Q: The target is mitochondrial glutaredoxin-2 from Entelegynae: MGGSASSSSPKLLYTVERNRINDLITKNCVVIFSKTQCVYCRKVKKLLTESSVSFLSIELDKREDGTNLQNALHEITGARTVPRVFINKECVGGASDVEKLQKENKLMEKIEMCGNKL

The starting binder is: SWFDEEDIPFAAEWFFSELAQDPGTRRRFERLFDAGDRGGMLRFLRRLMLEEGIAAPNEVTEDPLERLLRHIIRNFRDFLRRLAQQ

The predicted pose of the binder on its target:
């Protein structure tokens, strides 16, 4: 939603959820959209914690709007799988993508672009 | 590769939680279990993980799923017993 709405334009799906996602990723350097019983979510959180990286975790399975948020994430990112990881307002992907960034020594580079919001 | 032995009970807890919340899905799995249809159960597990978005297609390969399914089968009757006691 690019900041203008037309009363007669086709509506983007999950407009409210898109705005919630945009707000979260703008205010927090690292945001993980997650489910509490997801193995891959647990592994990403462990990797970040061991790297001393602060993050906001949104547990989709604990929210009334969780399914709609997950569907909005699909529309925004092209995937609805968890984890969905955002760094500096950009989706970096899921668990395998974060692992790849770590192995390539690029994970901390992306986090450092957030400045003091870690 | 991402399913270490310590991950198996955790993933099984997710699976049982899904079945507890959806009686229809639970009954479909139970029929496969009662029939001893291991291949059917494996396909069921894979489909559910993909549909619920907790794994990507490249993350649900045959070997990790078989180890997870073995754990699920071993504990399924205990799960049903606990659920019925609510």
């Amino acid at each position: 939603m690019g900041g203008s709405a037309s009363s007669s334009s086709p509506k983007l799906l999950y407009t409210v959820e898109r705005n919630r996602i945009n707000d979260l990723i703008t205010k927090n350097c690292v945001v993980i959209f997650s489910k509490t019983q997801c193995v891959y979510c647990r592994k990403v959180k462990k990797l970040l914690t061991e790297s001393s990286v602060s993050f906001l975790s949104i547990e989709l399975d604990k929210r009334e709007d969780g399914t709609n948020l997950q569907n909005a994430l699909h529309e925004i990112t092209g995937a609805r799988t968890v984890p969905r990881v955002f760094i500096n307002k950009e989706c970096v992907g899921g668990a395998s993508d974060v692992e790849k960034l770590q192995k390539e020594n690029k994970l901390m580079e992306k986090i450092e672009m957030c400045g003091n919001k870690l | 590769s991402w399913f270490d032995e310590e991950d198996i009970p955790f993933a099984a807890e997710w699976f049982f939680s899904e079945l507890a919340q959806d009686p229809g899905t639970r009954r479909r799995f139970e029929r496969l279990f009662d029939a001893g249809d291991r291949g059917g159960m494996l396909r069921f597990l894979r489909r559910l993980m993909l549909e619920e978005g907790i794994a990507a297609p490249n993350e649900v390969t045959e070997d990790p799923l078989e180890r997870l399914l073995r754990h699920i089968i071993r504990n399924f009757r205990d799960f049903l017993r606990r659920l019925a006691q609510q």

All structures and binding effects here are predictions, not measurements.

D7R replaces binder Asp7, which rests against target Val39 and forms salt bridges with Arg42 and Lys43. Is predicted binding up, down or flat?

A: Down, with no reliable pose. Arginine probably turns attraction to those positive target residues into repulsion.

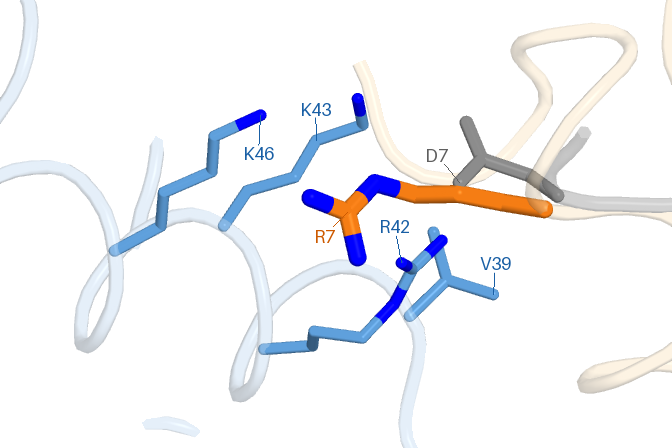
D7R overlaid on the parent's pose, with the old side chain gray, the new one orange, and target Val39, Arg42, Lys43 and Lys46 blue. In every panel, a dashed line is a polar contact in that particular model; some don't hold up in repeat predictions, and the text doesn't count them.

Q: Binder Ala11, in the first helix, has no steady target contact. Would A11P make a stronger or weaker candidate?

A: Weaker, by prediction, and its placement is uncertain. Proline lacks a backbone amide hydrogen and may disrupt the helix.

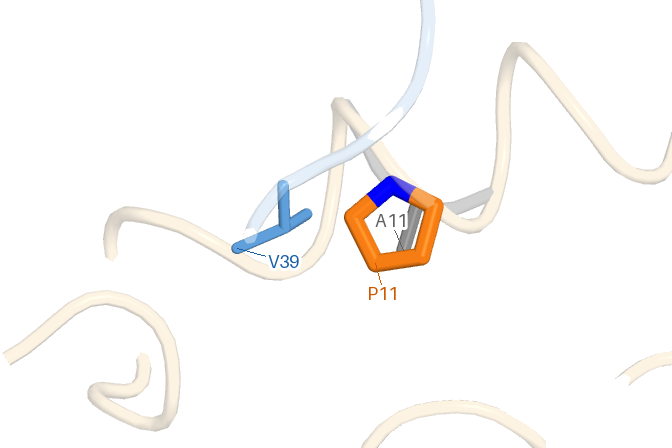
A11P overlaid on the parent's pose, with target Val39.

Q: Binder Ile54, in a loop, grazes target Lys35, Cys38, Tyr40 and Val82. What is the net effect of I54E?

A: A predicted loss in binding, with no convincing complex. A charge probably sits poorly in this largely nonpolar spot.

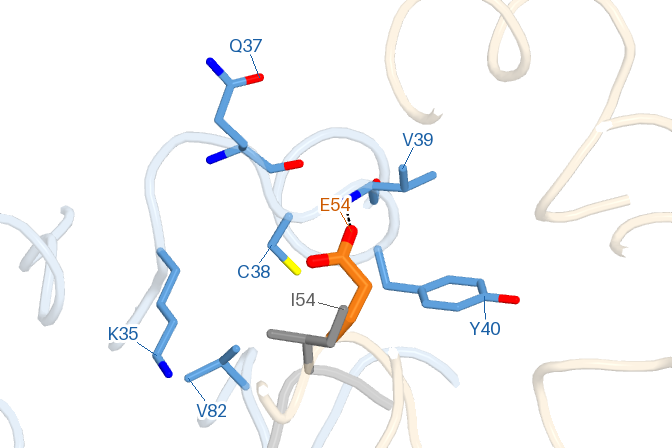
I54E with target Lys35, Cys38, Tyr40 and Val82.

Q: Binder Glu6, in the first helix, just reaches target Arg42. What is E6R likely to do to binding?

A: Diminish it, the prediction suggests, and no clear pose emerges. As at binder position 7, arginine may repel the target's basic patch.

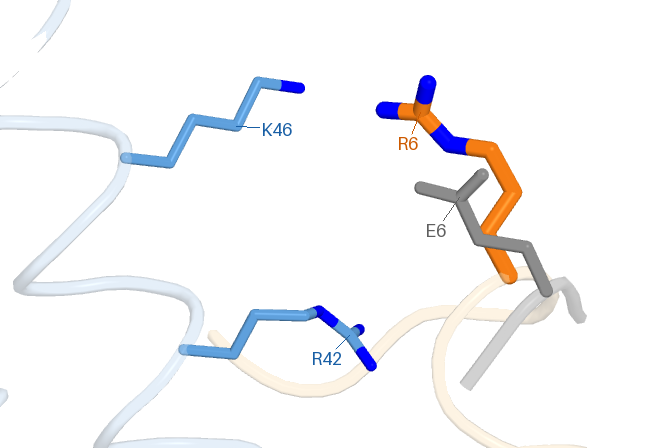
E6R with target Arg42 and Lys46.

Q: Binder Glu52, in the third helix, forms a salt bridge with target Lys35 and backbone hydrogen bonds to Lys35 and Gln70. What affinity change is expected for E52K?

A: A decrease, without a dependable pose. The new lysine plausibly repels target Lys35.

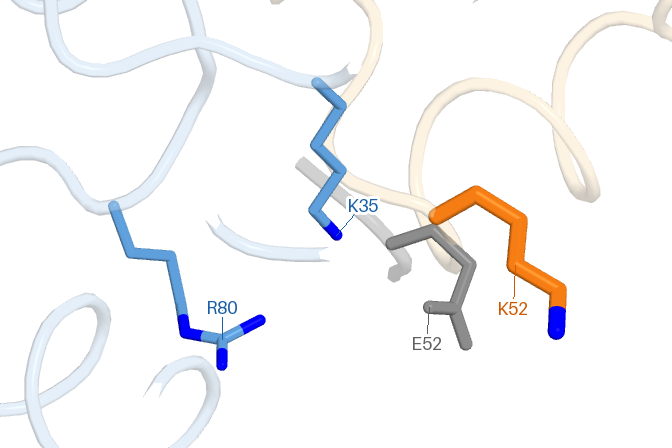
E52K with target Lys35 and Arg80.

Q: A11F enlarges binder Ala11, which lacks a steady target partner. Up, down or flat?

A: Predicted binding goes down, and the pose is unresolved. With proline also faring poorly, this position may need a small residue that suits a helix.

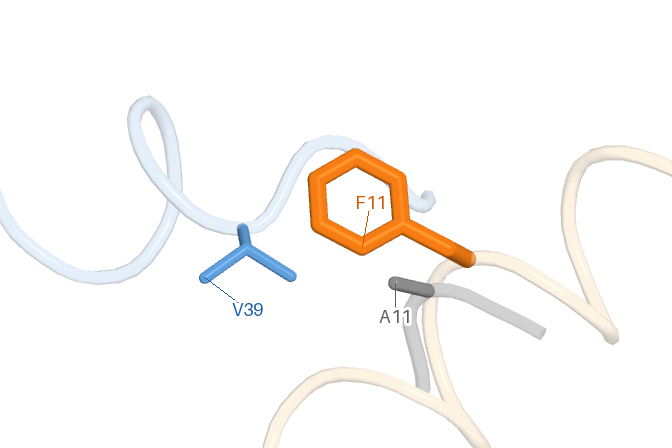
A11F with target Val39.

Q: Binder loop residue Glu59 lies against target Tyr40 and hydrogen-bonds to it through its backbone. Is E59Y a stronger or weaker candidate?

A: Weaker, as modelled, with no trustworthy arrangement. A bulky neutral ring may not fit where the flexible acid does.

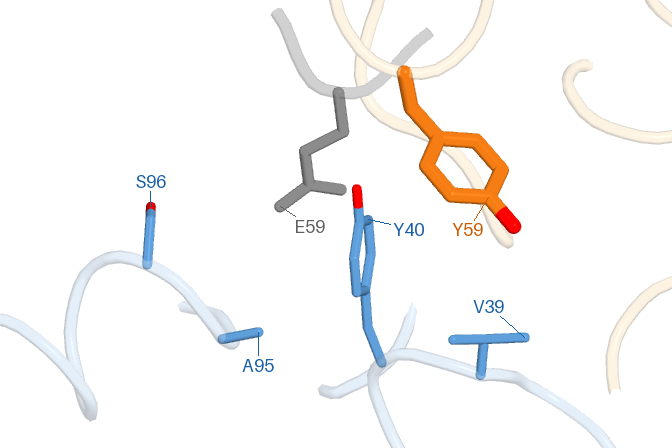
E59Y with target Val39, Tyr40, Ala95 and Ser96.

Q: Binder Phe10, in the first helix, covers target Gln37, Cys38, Val39 and Arg42. What is the net effect of F10N?

A: A loss in predicted binding, leaving the pose in doubt. Small, polar asparagine probably cannot replace the ring's broad packing.

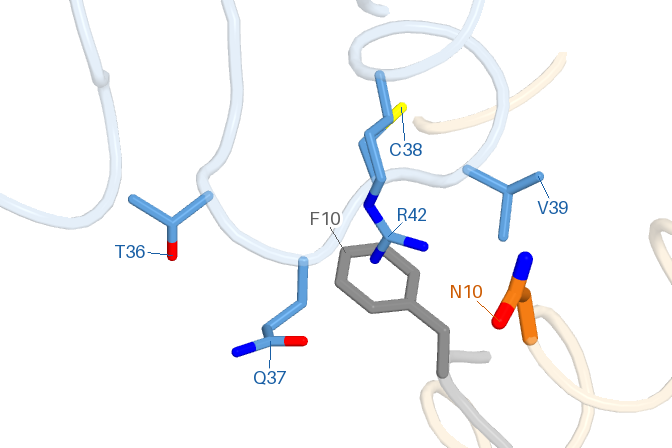
F10N with target Gln37, Cys38, Val39 and Arg42.

Q: The backbone of binder Glu51, in the third helix, hydrogen-bonds to target Arg80. What is E51Q likely to do?

A: Likely nothing to predicted binding, so the starting design remains the parent. Gln51 holds no steady target contact, suggesting that neither that bond nor the charge matters much.

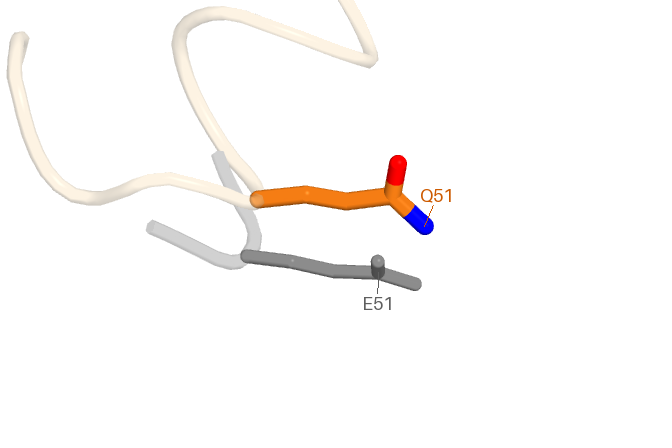
E51Q, with no target residue close enough to draw.

Q: E52D shortens binder Glu52, the partner of target Lys35 and Gln70. What is the expected affinity change?

A: An increase, and this variant becomes the parent. Asp52 keeps the same salt bridge and backbone hydrogen bonds, so the contacts do not explain the gain.

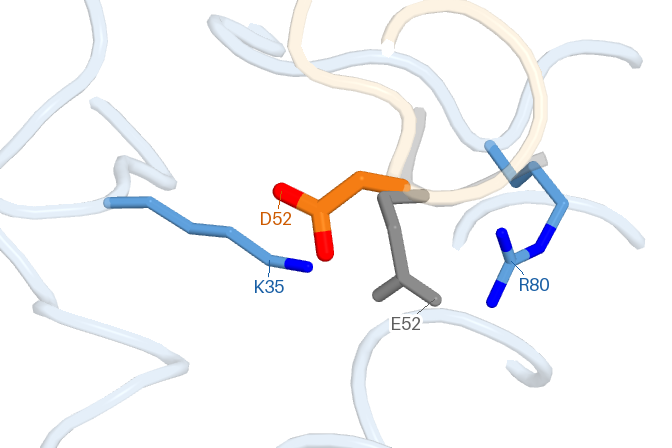
E52D with target Lys35 and Arg80.

Q: Binder loop residue Val60 makes no consistent target contact. Does V60P send binding up, down or flat?

A: Down, in the prediction. Pro60 makes no steady contact either. Binder Ala55 gains a backbone hydrogen bond with target Val82, but binder Glu59 loses its hold on target Tyr40. Proline may bend the loop unfavorably in this parent.

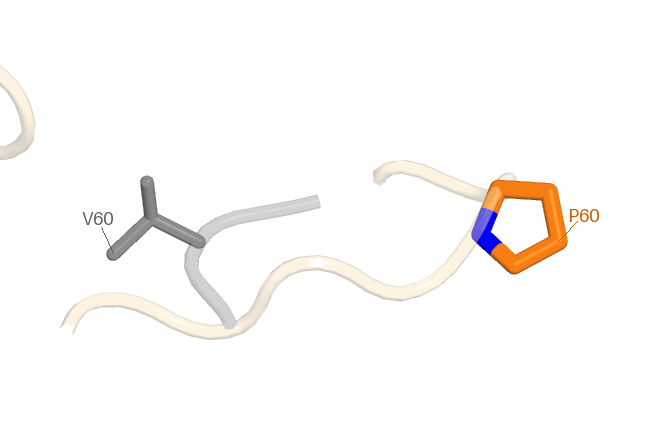
V60P, with the parent overlaid on the new pose and no target residue close enough to draw.

Q: Binder Pro64, in the fourth helix, also lacks a steady target contact. Would P64F be stronger or weaker?

A: Much stronger, by prediction, and it joins E52D in the parent. Phe64 brushes target Val39 and Tyr40. Binder Phe3 and Ala11 gain packing against target Lys43 and Val39 respectively, and binder Asp4 pairs with target Lys46. Binder Trp2 loses target Tyr40, binder Glu51 loses target Arg80, and binder Asp52 loses its salt bridge.

The ring's light contact seems too little for so large a gain. Removing proline may also help the helix and interface settle.

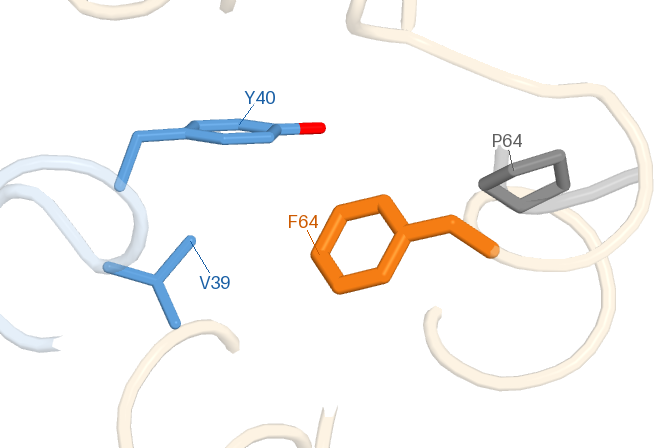
P64F with target Val39 and Tyr40.

Q: Binder Val60 now lightly touches target Tyr40. What is the net effect of V60P on this parent?

A: A predicted gain in binding, and the edit is kept. Pro60 still only skims target Tyr40, but binder Met49 now packs against that ring. With Phe64 present, proline may stiffen the loop in a useful shape, which would explain why the same edit has opposite effects in different parents.

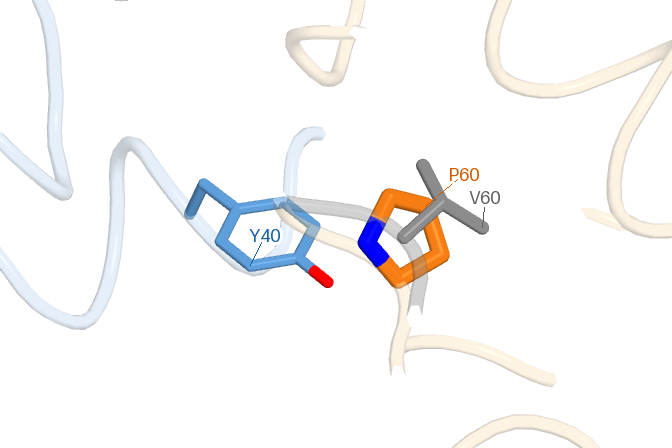
V60P with target Tyr40.

Q: What is M49K likely to do, given that binder Met49, in the third helix, leans on target Tyr40?

A: Greatly diminish predicted binding, with no credible pose. Lysine probably puts a charge where nonpolar packing is needed.

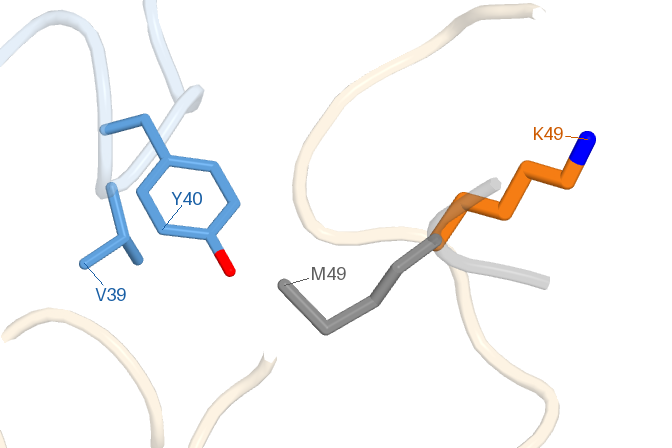
M49K with target Val39 and Tyr40.

Q: Binder Glu59 now touches target Tyr40, Ala95 and Ser96, with hydrogen bonds to Tyr40 and Ser96. What affinity change is expected for E59A?

A: A large decrease, and the binder cannot be placed reliably. The likely cause is that alanine cannot supply the side-chain hydrogen bonds to target Ser96.

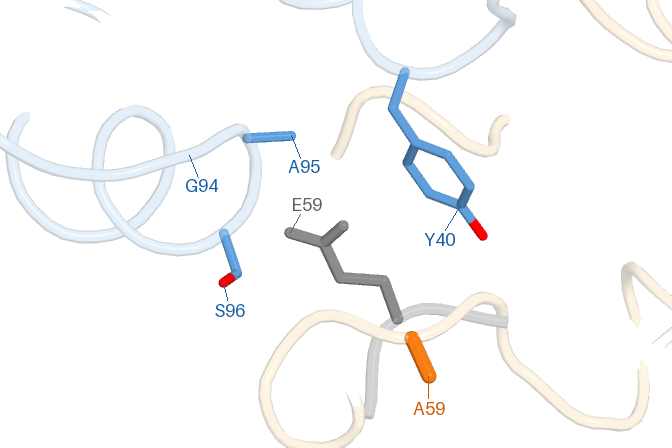
E59A overlaid on the parent's pose, with target Tyr40, Gly94, Ala95 and Ser96.

Q: Binder loop residue Asp4 forms salt bridges with target Lys43 and Lys46. Up, down or flat for D4E?

A: Computed binding goes down. Glu4 keeps only the bridge to target Lys46, which binder Glu6 now also engages. The shorter acid may be better placed to reach both lysines.

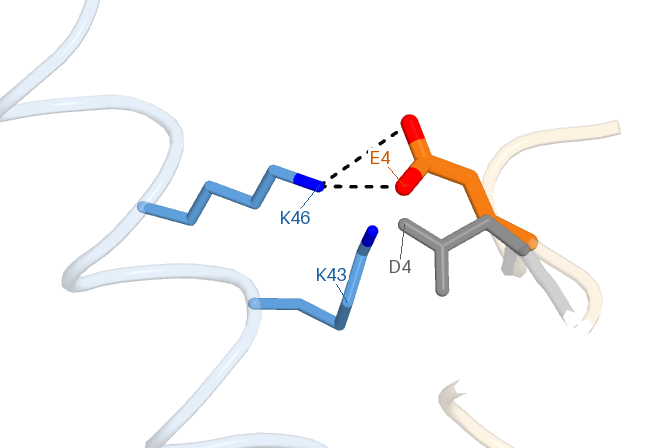
D4E with target Lys43 and Lys46.

Q: Binder Pro9, in the first helix, has no regular target partner. Would P9A be stronger or weaker?

A: Stronger, as modelled, and it is carried forward. Ala9 has no steady contact either. Binder Asp7 gains a salt bridge to target Lys46 and loses its packing against Val39, while binder Asp4 loses its bridge to target Lys43. The benefit is probably indirect, through a more regular helix.

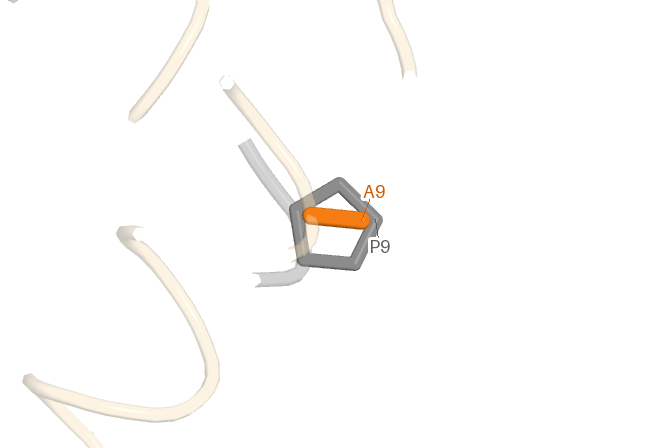
P9A, with no target residue close enough to draw.

Q: Binder loop residue Phe3 sits against target Val39, Tyr40 and Lys43. What is the net effect of F3L?

A: Essentially none on predicted binding, so the parent keeps Phe3. Leu3 retains target Tyr40 and Lys43 but not Val39, and binder Asp7 stops packing against target Lys43. A sizeable nonpolar side chain seems sufficient here.

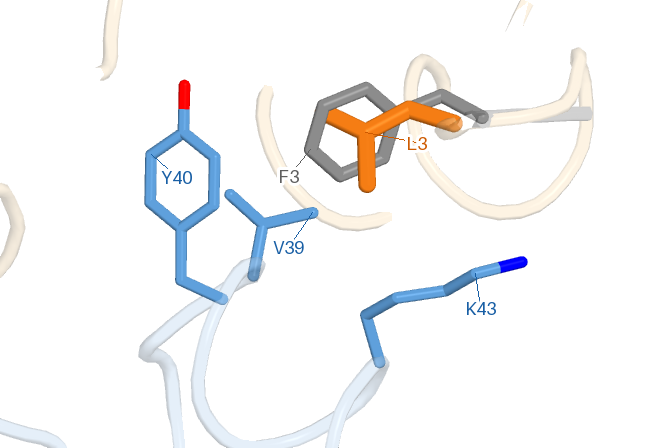
F3L with target Val39, Tyr40 and Lys43.

Q: Binder Glu59 contacts target Tyr40 and hydrogen-bonds to the backbones of Ala95 and Ser96 and to the Ser96 side chain. What is E59D likely to do?

A: Diminish predicted binding. Asp59 keeps its packing and backbone hydrogen bond with target Tyr40 but loses Ala95 and Ser96. The charge is unchanged, so reach appears to matter.

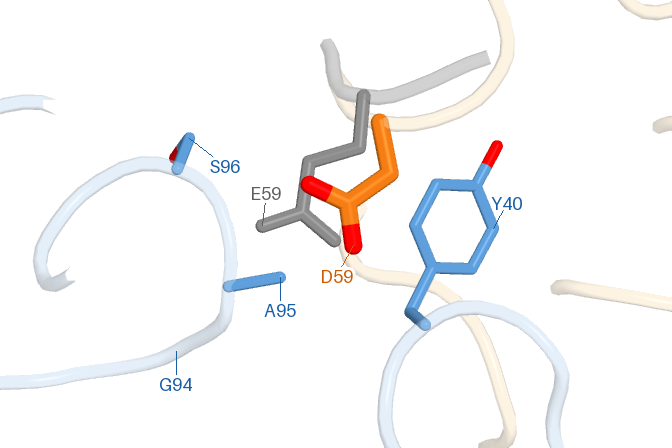
E59D with target Tyr40, Gly94, Ala95 and Ser96.

Q: Which design is best overall?

A: P9A/E52D/V60P/P64F, which has a confidently modelled interface and is predicted to bind far better than the start: SWFDEEDIAFAAEWFFSELAQDPGTRRRFERLFDAGDRGGMLRFLRRLMLEDGIAAPNEPTEDFLERLLRHIIRNFRDFLRRLAQQ

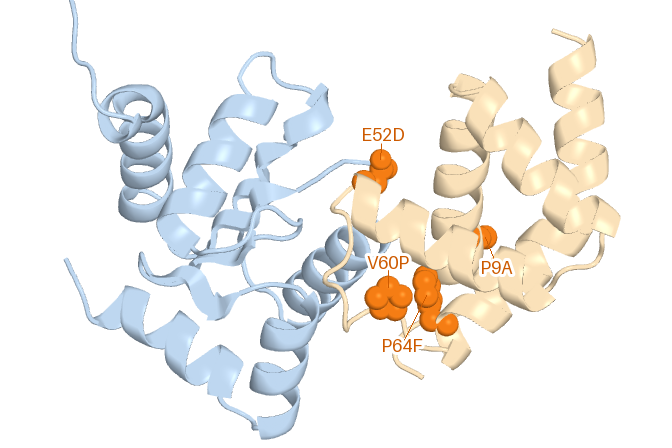
The final complex, with the target pale blue, the binder pale orange, and side chains that differ from the start as orange spheres.

Q: What does this target want from a binder?

A: The predictions favor acids at binder positions 4, 6 and 7, facing target Arg42, Lys43 and Lys46. Aspartate does better than glutamate at binder positions 4 and 52, whereas position 59 appears to need glutamate's length to reach target Ala95 and Ser96.

Around target Cys38, Val39 and Tyr40, they favor nonpolar packing from binder Phe10, Met49, Ile54 and Phe64, a small Ala11, and phenylalanine or leucine at position 3. Binder Trp2, Trp14, Gly53 and Ala55 also make contacts, though no edit tests them. Backbone shape seems to count too: replacing binder Pro9 and Pro64 helps, while Pro60 helps only once Phe64 is present.

The predictions disfavor positive charges at binder positions 6, 7 and 52, charged or polar replacements in the nonpolar patch, and proline or bulk at position 11.